Interviewer: The target is a SnoaL-like domain-containing protein, and its sequence is MALSGDDRIAITDLINRHGHLTDRGDFDGLAELFTEDVAYDVSALGGGVLVGPAAIRDAGLALGDGNPVAHHVTNIVLDQSPDGSTHALSKGLGVMADGSVGSVTYADTLVLTPAGWRIARRVVTPRRKPLEG
The binder is a nanobody of 121 residues, numbered straight along the chain, and its starting sequence is QVQLVESGGGLVQAGGSLRLSCTASGYSSNILVFAWYRQAPGKERELVAAITRDGIQKYADSVKGRFTISRDNTKNTVSLQMDSLKPEDTAVYYCNALVLNIFGFNQKDFWGQGTQVTVSS

The predicted pose of the binder on its target:
Amino acid sequence: MALSGDDRIAITDLINRHGHLTDRGDFDGLAELFTEDVAYDVSALGGGVLVGPAAIRDAGLALGDGNPVAHHVTNIVLDQSPDGSTHALSKGLGVMADGSVGSVTYADTLVLTPAGWRIARRVVTPRRKPLEG
Amino acid sequence: QVQLVESGGGLVQAGGSLRLSCTASGYSSNILVFAWYRQAPGKERELVAAITRDGIQKYADSVKGRFTISRDNTKNTVSLQMDSLKPEDTAVYYCNALVLNIFGFNQKDFWGQGTQVTVSS
């Protein structure tokens, strides 16, 4: 199924909501961006794979005051694989209370549900060295 | 957020043993690294031992072969078995937890209150 222009807008909005929801501490709203069986893969960070929105919410709450003061999601590029699956590549940029910043890459698999588009898998990859694949 | 509660410190004779324990409360399944640090009077806080979620261990040279760090991910507890204790091991020992940032940017350390270990000669 080819992505329509409306689908691209909806997926882009879905991914963009991540930063707004996190900034205001709305982890229940953040959890609604994902499918009930989402695989949130933080293996590159040493955290393994978090399964389900409750694990994502609990992980955010565990960090407490250590959360970024601002979460930005940028550089959203959508694509379809030959098997018809829908993917997004984006960057996460966090601004800390002390003014430091960090960046990651999000690789997302999107599915269309009766309630709309949802993230079914997210792979978080930190970028630690410049110009590295 | 994560909170850490230490136990097991005390007074022991040189050559003796102590076991320190630290239990994490809150959303503790997200602790990437537990560590023990120590600080003797007039000295800087130093790393003693660390253990990753997958069980990879690291020790300061001064404690290798005498101290063993372990963690129980089900109970979110880290322990430090201290054998063959020396007067030089006398310090306040602090539990430290490095907590997962699911957004991947920064890491946040959480610290316990510390527990005194005193090794008499």
Where do the two meet?

Designer: On a largely greasy face of the target. A helical stretch from A55 to L63 borders it, with L45, G46 and G47 on one side and the loop from G64 to P68 on another. H18, T22, L30 and H71 form a further patch. The binder leans mostly on CDR3, helped by CDR1, R53 and the first two framework residues. Everything here about structure or binding is computed: a structure prediction model scored the interfaces, and nothing was measured.

Interviewer: The first candidate changes L100 in CDR3, which touches the target's V42 and L45. What's L100I likely to do to binding?

Designer: Likely nothing, by the prediction, so the starting design remains the best design so far. I100 keeps L45 but loses V42, and Q1 loses its hydrogen bond to the backbone of D65. R53 and I102 pick up contacts with G47 and G60. Isoleucine is as greasy as leucine and similar in size, which probably explains the small effect.

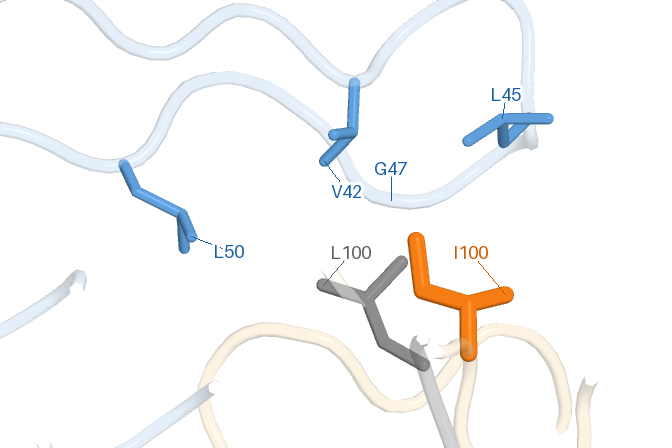
L100I in close-up, with the old side chain gray, the new one orange and target residues V42, L45, G47 and L50 blue. Each close-up shows one of several predicted models, with close polar atoms joined by dashes; the text goes by what most predictions agree on, which may be fewer bonds.

Interviewer: Now L100D/F103H, both in CDR3. L100 is as before, and F103 sits against the target's H18, T22, L30 and H71. After L100D/F103H, does the binder bind the target more or less avidly?

Designer: Far less avidly, the model predicts, and the candidate is dropped. It finds no placement it trusts, so there are no new contacts to read. Probably a charge and a more polar ring suit this greasy surface poorly, but the two mutations can't be separated.

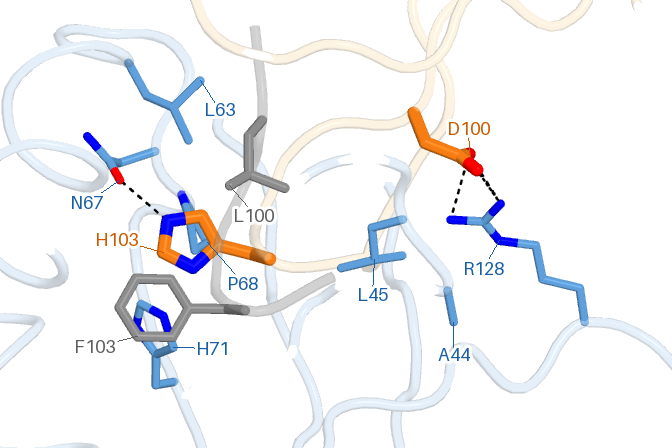
L100D/F103H, shown with target residues A44, L45, L63, N67, P68, H71 and R128.

Interviewer: N106, also in CDR3, rests on the target's M96. Predict the consequence of N106T for target engagement.

Designer: Probably no real change in engagement, so the best design so far stands. T106 still rests on M96. Around it, I102 gives up its backbone hydrogen bond to Y40 but reaches L50, while F103 gains I56 and G60. One small polar side chain replaces another, which may be why little changes.

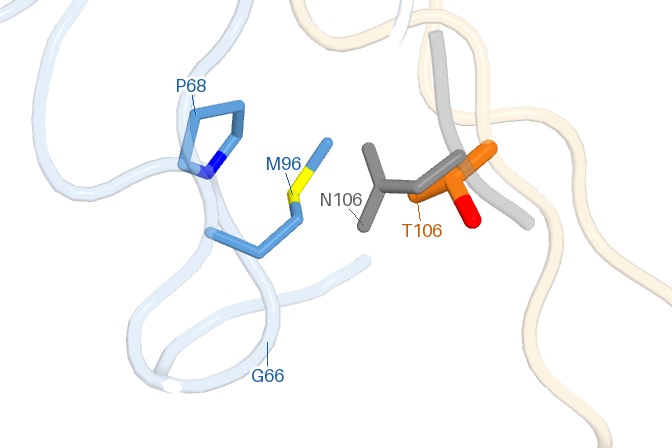
N106T, shown with target residues G66, P68 and M96.

Interviewer: The next candidate pairs L100F with F110L. L100 touches V42 and L45, and F110 touches L63 of the target. True or false: L100F/F110L would cost the binder some of its binding to the target.

Designer: True, binding is predicted to be lost, and neither mutation is kept. F100 holds V42 and L45 and adds G47, but L110 has no steady contact with the target. R53 also loses its hydrogen bond to the backbone of G47. The smaller side chain at 110 may be part of the cause, though the pair doesn't show which mutation matters.

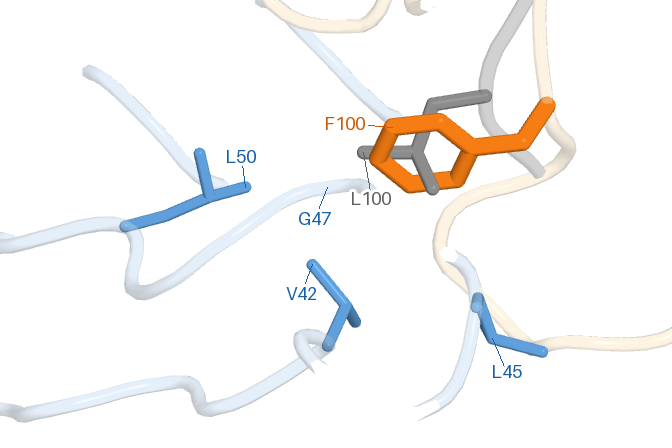
L100F, shown with target residues V42, L45, G47 and L50.

Interviewer: In CDR1, N30 touches the target's A59. Is the effect of N30D on affinity positive, negative, or null?

Designer: Null, or close to it, as predicted; the starting design still leads. D30 keeps the A59 contact, and R53 now also rests on G47. Aspartate is nearly the same size as asparagine, so the local fit presumably survives the added charge.

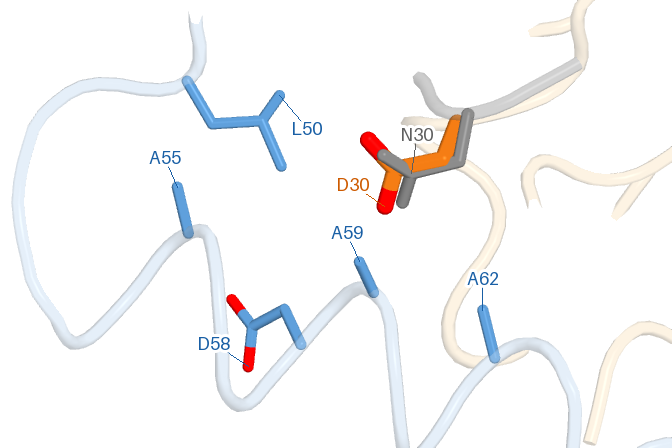
N30D, shown with target residues L50, A55, D58, A59 and A62.

Interviewer: V99 in CDR3 sits against the target's L63. Comment on whether V99L favours or disfavours binding to the target.

Designer: It favours binding, by the prediction, and becomes the best design so far. L99 touches A62 as well as L63, probably because the larger greasy side chain covers more surface. Elsewhere, N101 gains a hydrogen bond to the backbone of G66, and Q1 pairs backbone to backbone with L61. I102 loses its backbone bond to Y40. L99 is carried forward.

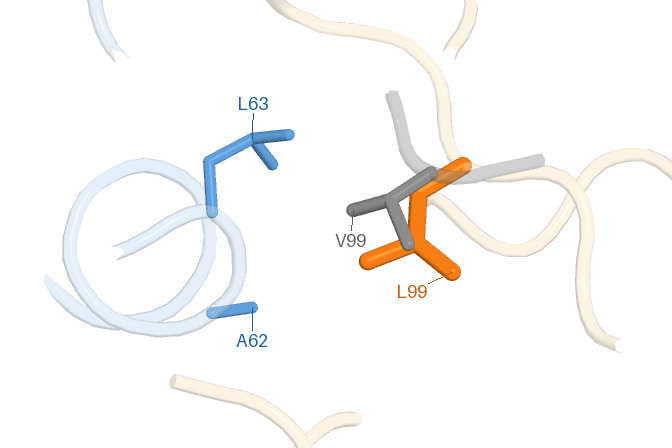
V99L, shown with target residues A62 and L63.

Interviewer: With L99 in place, consider L32 in CDR1, which touches the target's G46. What's L32V likely to do to binding?

Designer: Likely diminish it, and by a lot, so L32 stays. V32 still touches G46, yet the backbone pairings of Q1 with L61 and V2 with A62 disappear, and N101 swaps its bond to G66 for one to N67. Valine is smaller than leucine, but the contacts don't show how that would cause so large a drop.

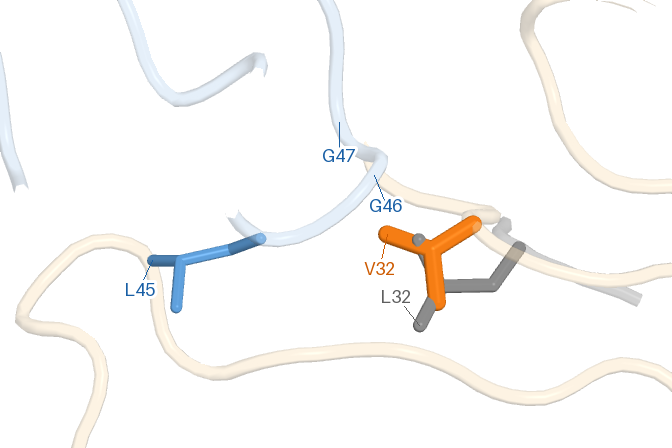
L32V, shown with target residues L45, G46 and G47.

Interviewer: Back to L100, still against V42 and L45. After L100T, does the binder bind the target more or less avidly?

Designer: Far less avidly, it seems from the prediction, and L100 is retained. T100 keeps L45 but not V42. N101 loses its bond to G66 and Q1 its pairing with L61, though I102 regains its backbone bond to Y40. Threonine is smaller and more polar than leucine, a likely handicap against greasy neighbours.

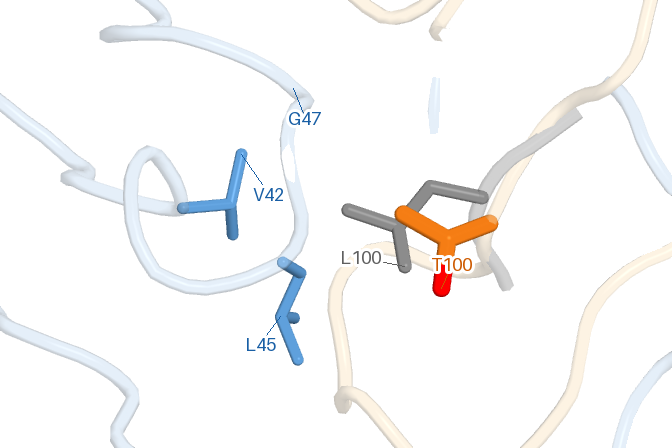
L100T, shown with target residues V42, L45 and G47.

Interviewer: Another mutation at L32, the residue on G46. Predict the consequence of L32I for target engagement.

Designer: Probably much weaker engagement, so again L32 stays. I32 still touches G46, and N30 even gains a hydrogen bond to the backbone of A59. Against that, N101 loses its bond to G66, F103 loses P68 and F105 loses Y106. Isoleucine is as greasy as leucine, so polarity isn't the answer, and the contacts don't fully explain the result.

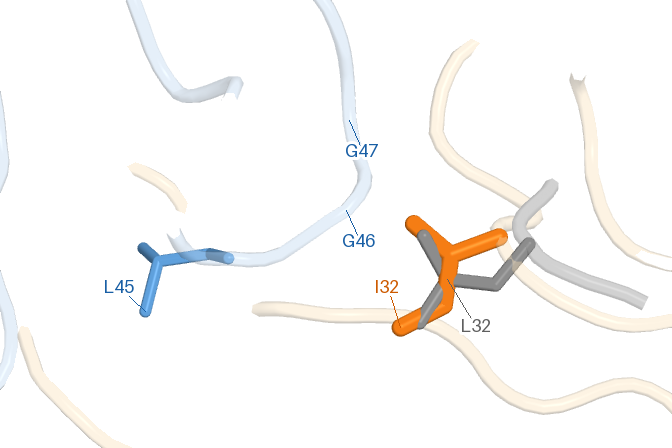
L32I, shown with target residues L45, G46 and G47.

Interviewer: Y27 in CDR1 rests on the target's D58, A59 and A62. True or false: Y27D would cost the binder some of its binding to the target.

Designer: True, a large loss is predicted, and Y27 is kept. D27 touches only A62 and puts a negative charge close to negatively charged D58, so repulsion is a likely contributor. The backbone pairings of Q1 and V2 vanish too.

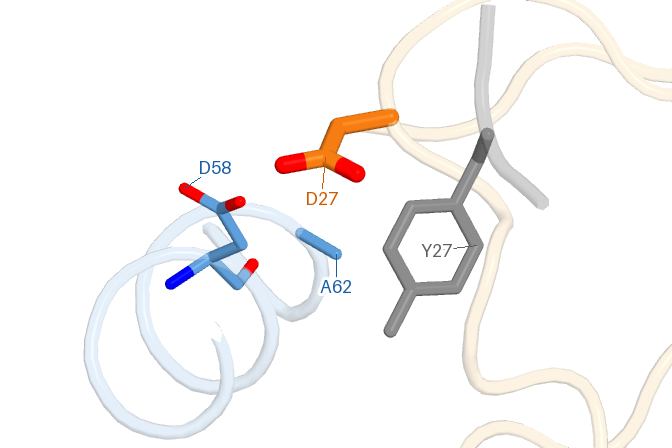
Y27D, with the old binder laid onto the new pose and target residues D58 and A62 drawn.

Interviewer: Next is V33I/I102V. V33, in CDR1, has no steady contact with the target; I102, in CDR3, touches V42, L50, I56 and A59. Is the effect of V33I/I102V on affinity positive, negative, or null?

Designer: Negative, the model predicts, and neither mutation is adopted. V102 keeps A59 and gains a backbone bond to Y40, but its other greasy contacts go. I33 still has no steady contact. The shorter side chain at 102 probably hurts, though the mutations were never separated.

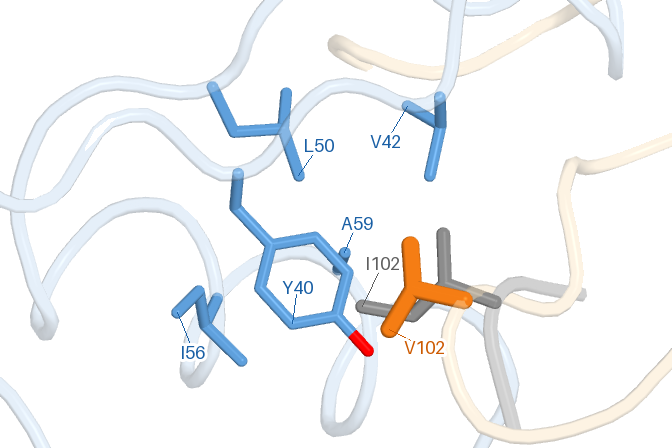
I102V, shown with target residues Y40, V42, L50, I56 and A59.

Interviewer: Now N30D/K108R. N30 only grazes the target's A59 here, while K108, in CDR3, sits against L63 and G66. Comment on whether N30D/K108R favours or disfavours binding to the target.

Designer: It strongly disfavours binding, by the prediction, so both original residues stay. The model can't place the candidate reliably, which leaves no contacts to explain it. N30D alone was close to neutral in the starting design, which casts some suspicion on K108R, but that was before L99 arrived.

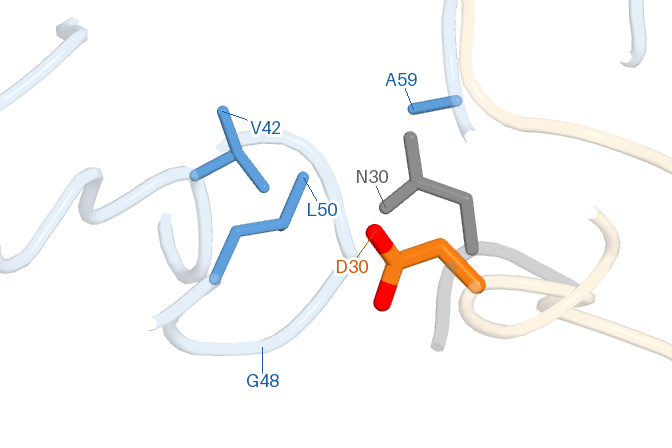
N30D, with the variant laid onto the earlier design's pose and target residues V42, G48, L50 and A59 drawn.

Interviewer: F110 in CDR3 rests on the target's L63. What's F110W likely to do to binding?

Designer: Likely diminish it severely, so F110 remains. W110 makes only slight contact with L63, and the framework pairings with L61 and A62 are lost, along with N101's bond to G66. Tryptophan is also greasy and aromatic, so its extra bulk is the likelier problem.

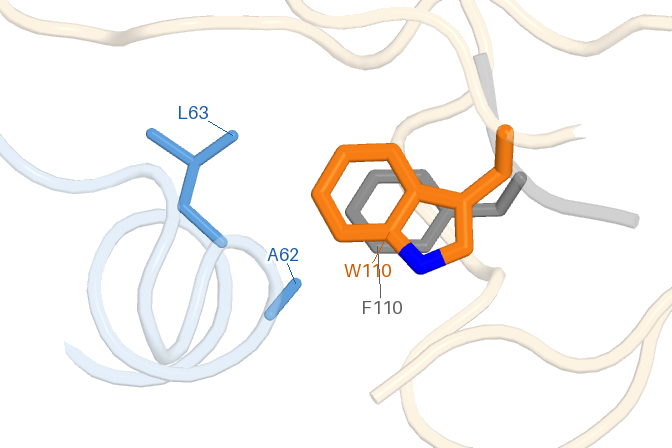
F110W, shown with target residues A62 and L63.

Interviewer: Y27F/N101F comes next. Y27 touches D58, A59 and A62; N101, in CDR3, touches L63 and hydrogen-bonds to the backbone of G66. After Y27F/N101F, does the binder bind the target more or less avidly?

Designer: Far less avidly, as modelled, and the candidate is set aside. There is no dependable placement to inspect. N101F removes a side chain that was hydrogen-bonding to the target, a plausible cost, but Y27F may matter as well.

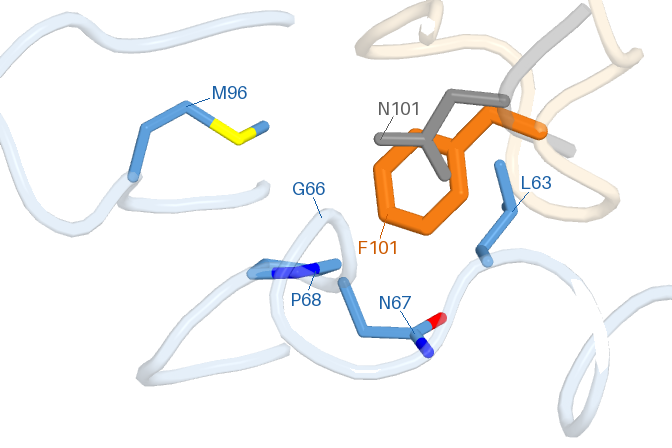
N101F, shown with target residues L63, G66, N67, P68 and M96.

Interviewer: L99 itself now changes; it rests on the target's A62 and L63. Predict the consequence of L99R for target engagement.

Designer: Probably far weaker engagement, so L99 stays. The model settles on no trustworthy pose. A positive charge in place of a greasy side chain is a poor match for alanine and leucine, which likely accounts for it.

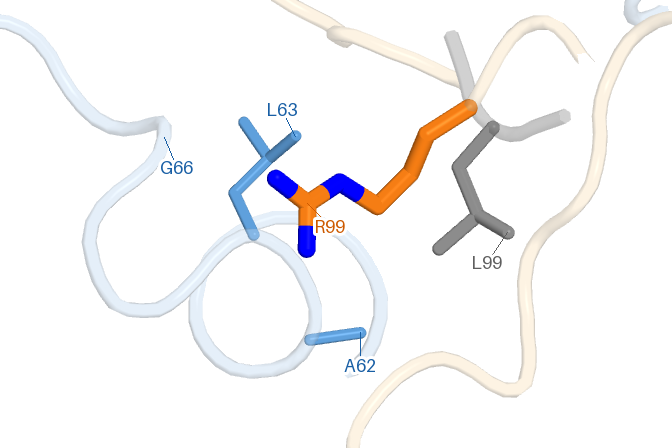
L99R, shown with target residues A62, L63 and G66.

Interviewer: Then N30F/F105G. N30 barely reaches A59, while F105, in CDR3, lies against G92, L93, G102, S103, V104, Y106 and V124 of the target. True or false: N30F/F105G would cost the binder some of its binding to the target.

Designer: False; it is predicted to gain binding, and both mutations are carried forward. F30 now rests on L50, D58, A59 and A62, while G105 makes only light contact with P68, G94, M96 and G102. The large aromatic side chain at 30 probably helps by covering greasy surface, but no candidate tests either mutation alone.

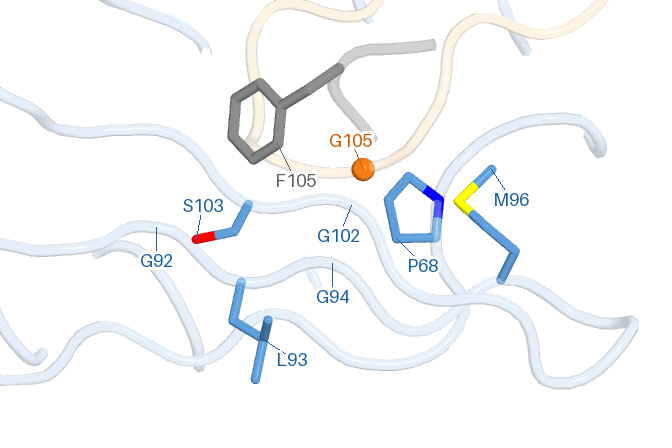
F105G, shown with target residues P68, G92, L93, G94, M96, G102 and S103.

Interviewer: Which design finishes as the overall best?

Designer: This last one, carrying V99L, N30F and F105G, and predicted to bind far better than the start. Its sequence is QVQLVESGGGLVQAGGSLRLSCTASGYSSFILVFAWYRQAPGKERELVAAITRDGIQKYADSVKGRFTISRDNTKNTVSLQMDSLKPEDTAVYYCNALLLNIFGGNQKDFWGQGTQVTVSS

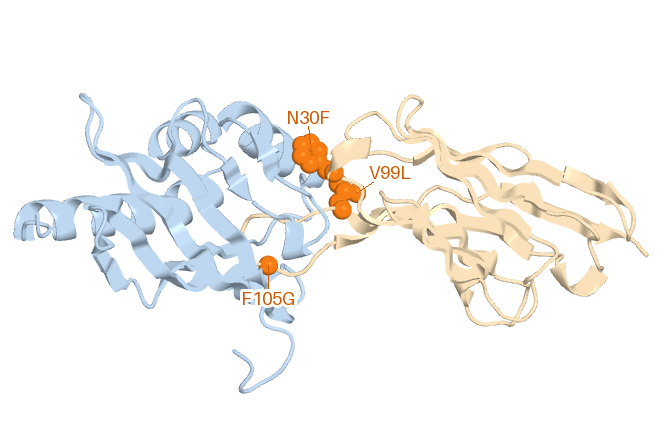
The whole final complex, with the target pale blue, the binder pale orange and the side chains that differ from the start as orange spheres.

Interviewer: So what does this target want from a binder?

Designer: The predictions favor greasy side chains of the right size across most of the site. Position 99 wants leucine against A62 and L63: valine ranks lower, and arginine far lower. Position 100 wants a greasy residue near V42 and L45; isoleucine was tolerated in the starting design, while threonine did badly. Position 32 favors leucine specifically, for reasons the contacts leave unclear.

At 110, keep phenylalanine on L63, since tryptophan fares badly. At 27, keep tyrosine and avoid a negative charge beside D58. Position 30 tolerated aspartate at the start, and phenylalanine there belongs to the best design, though its share of the gain is unproven. The same doubt covers glycine at 105.

Keeping F103 in its patch around H18 and H71, isoleucine at 102, N101 near L63 and K108 by G66 is the cautious choice, because changes there did poorly but only in pairs. Position 106 looks more forgiving: threonine did about as well as asparagine. Above all, avoid putting charge where the binder meets greasy surface, and don't assume that a similar side chain, or a preserved contact, preserves predicted binding.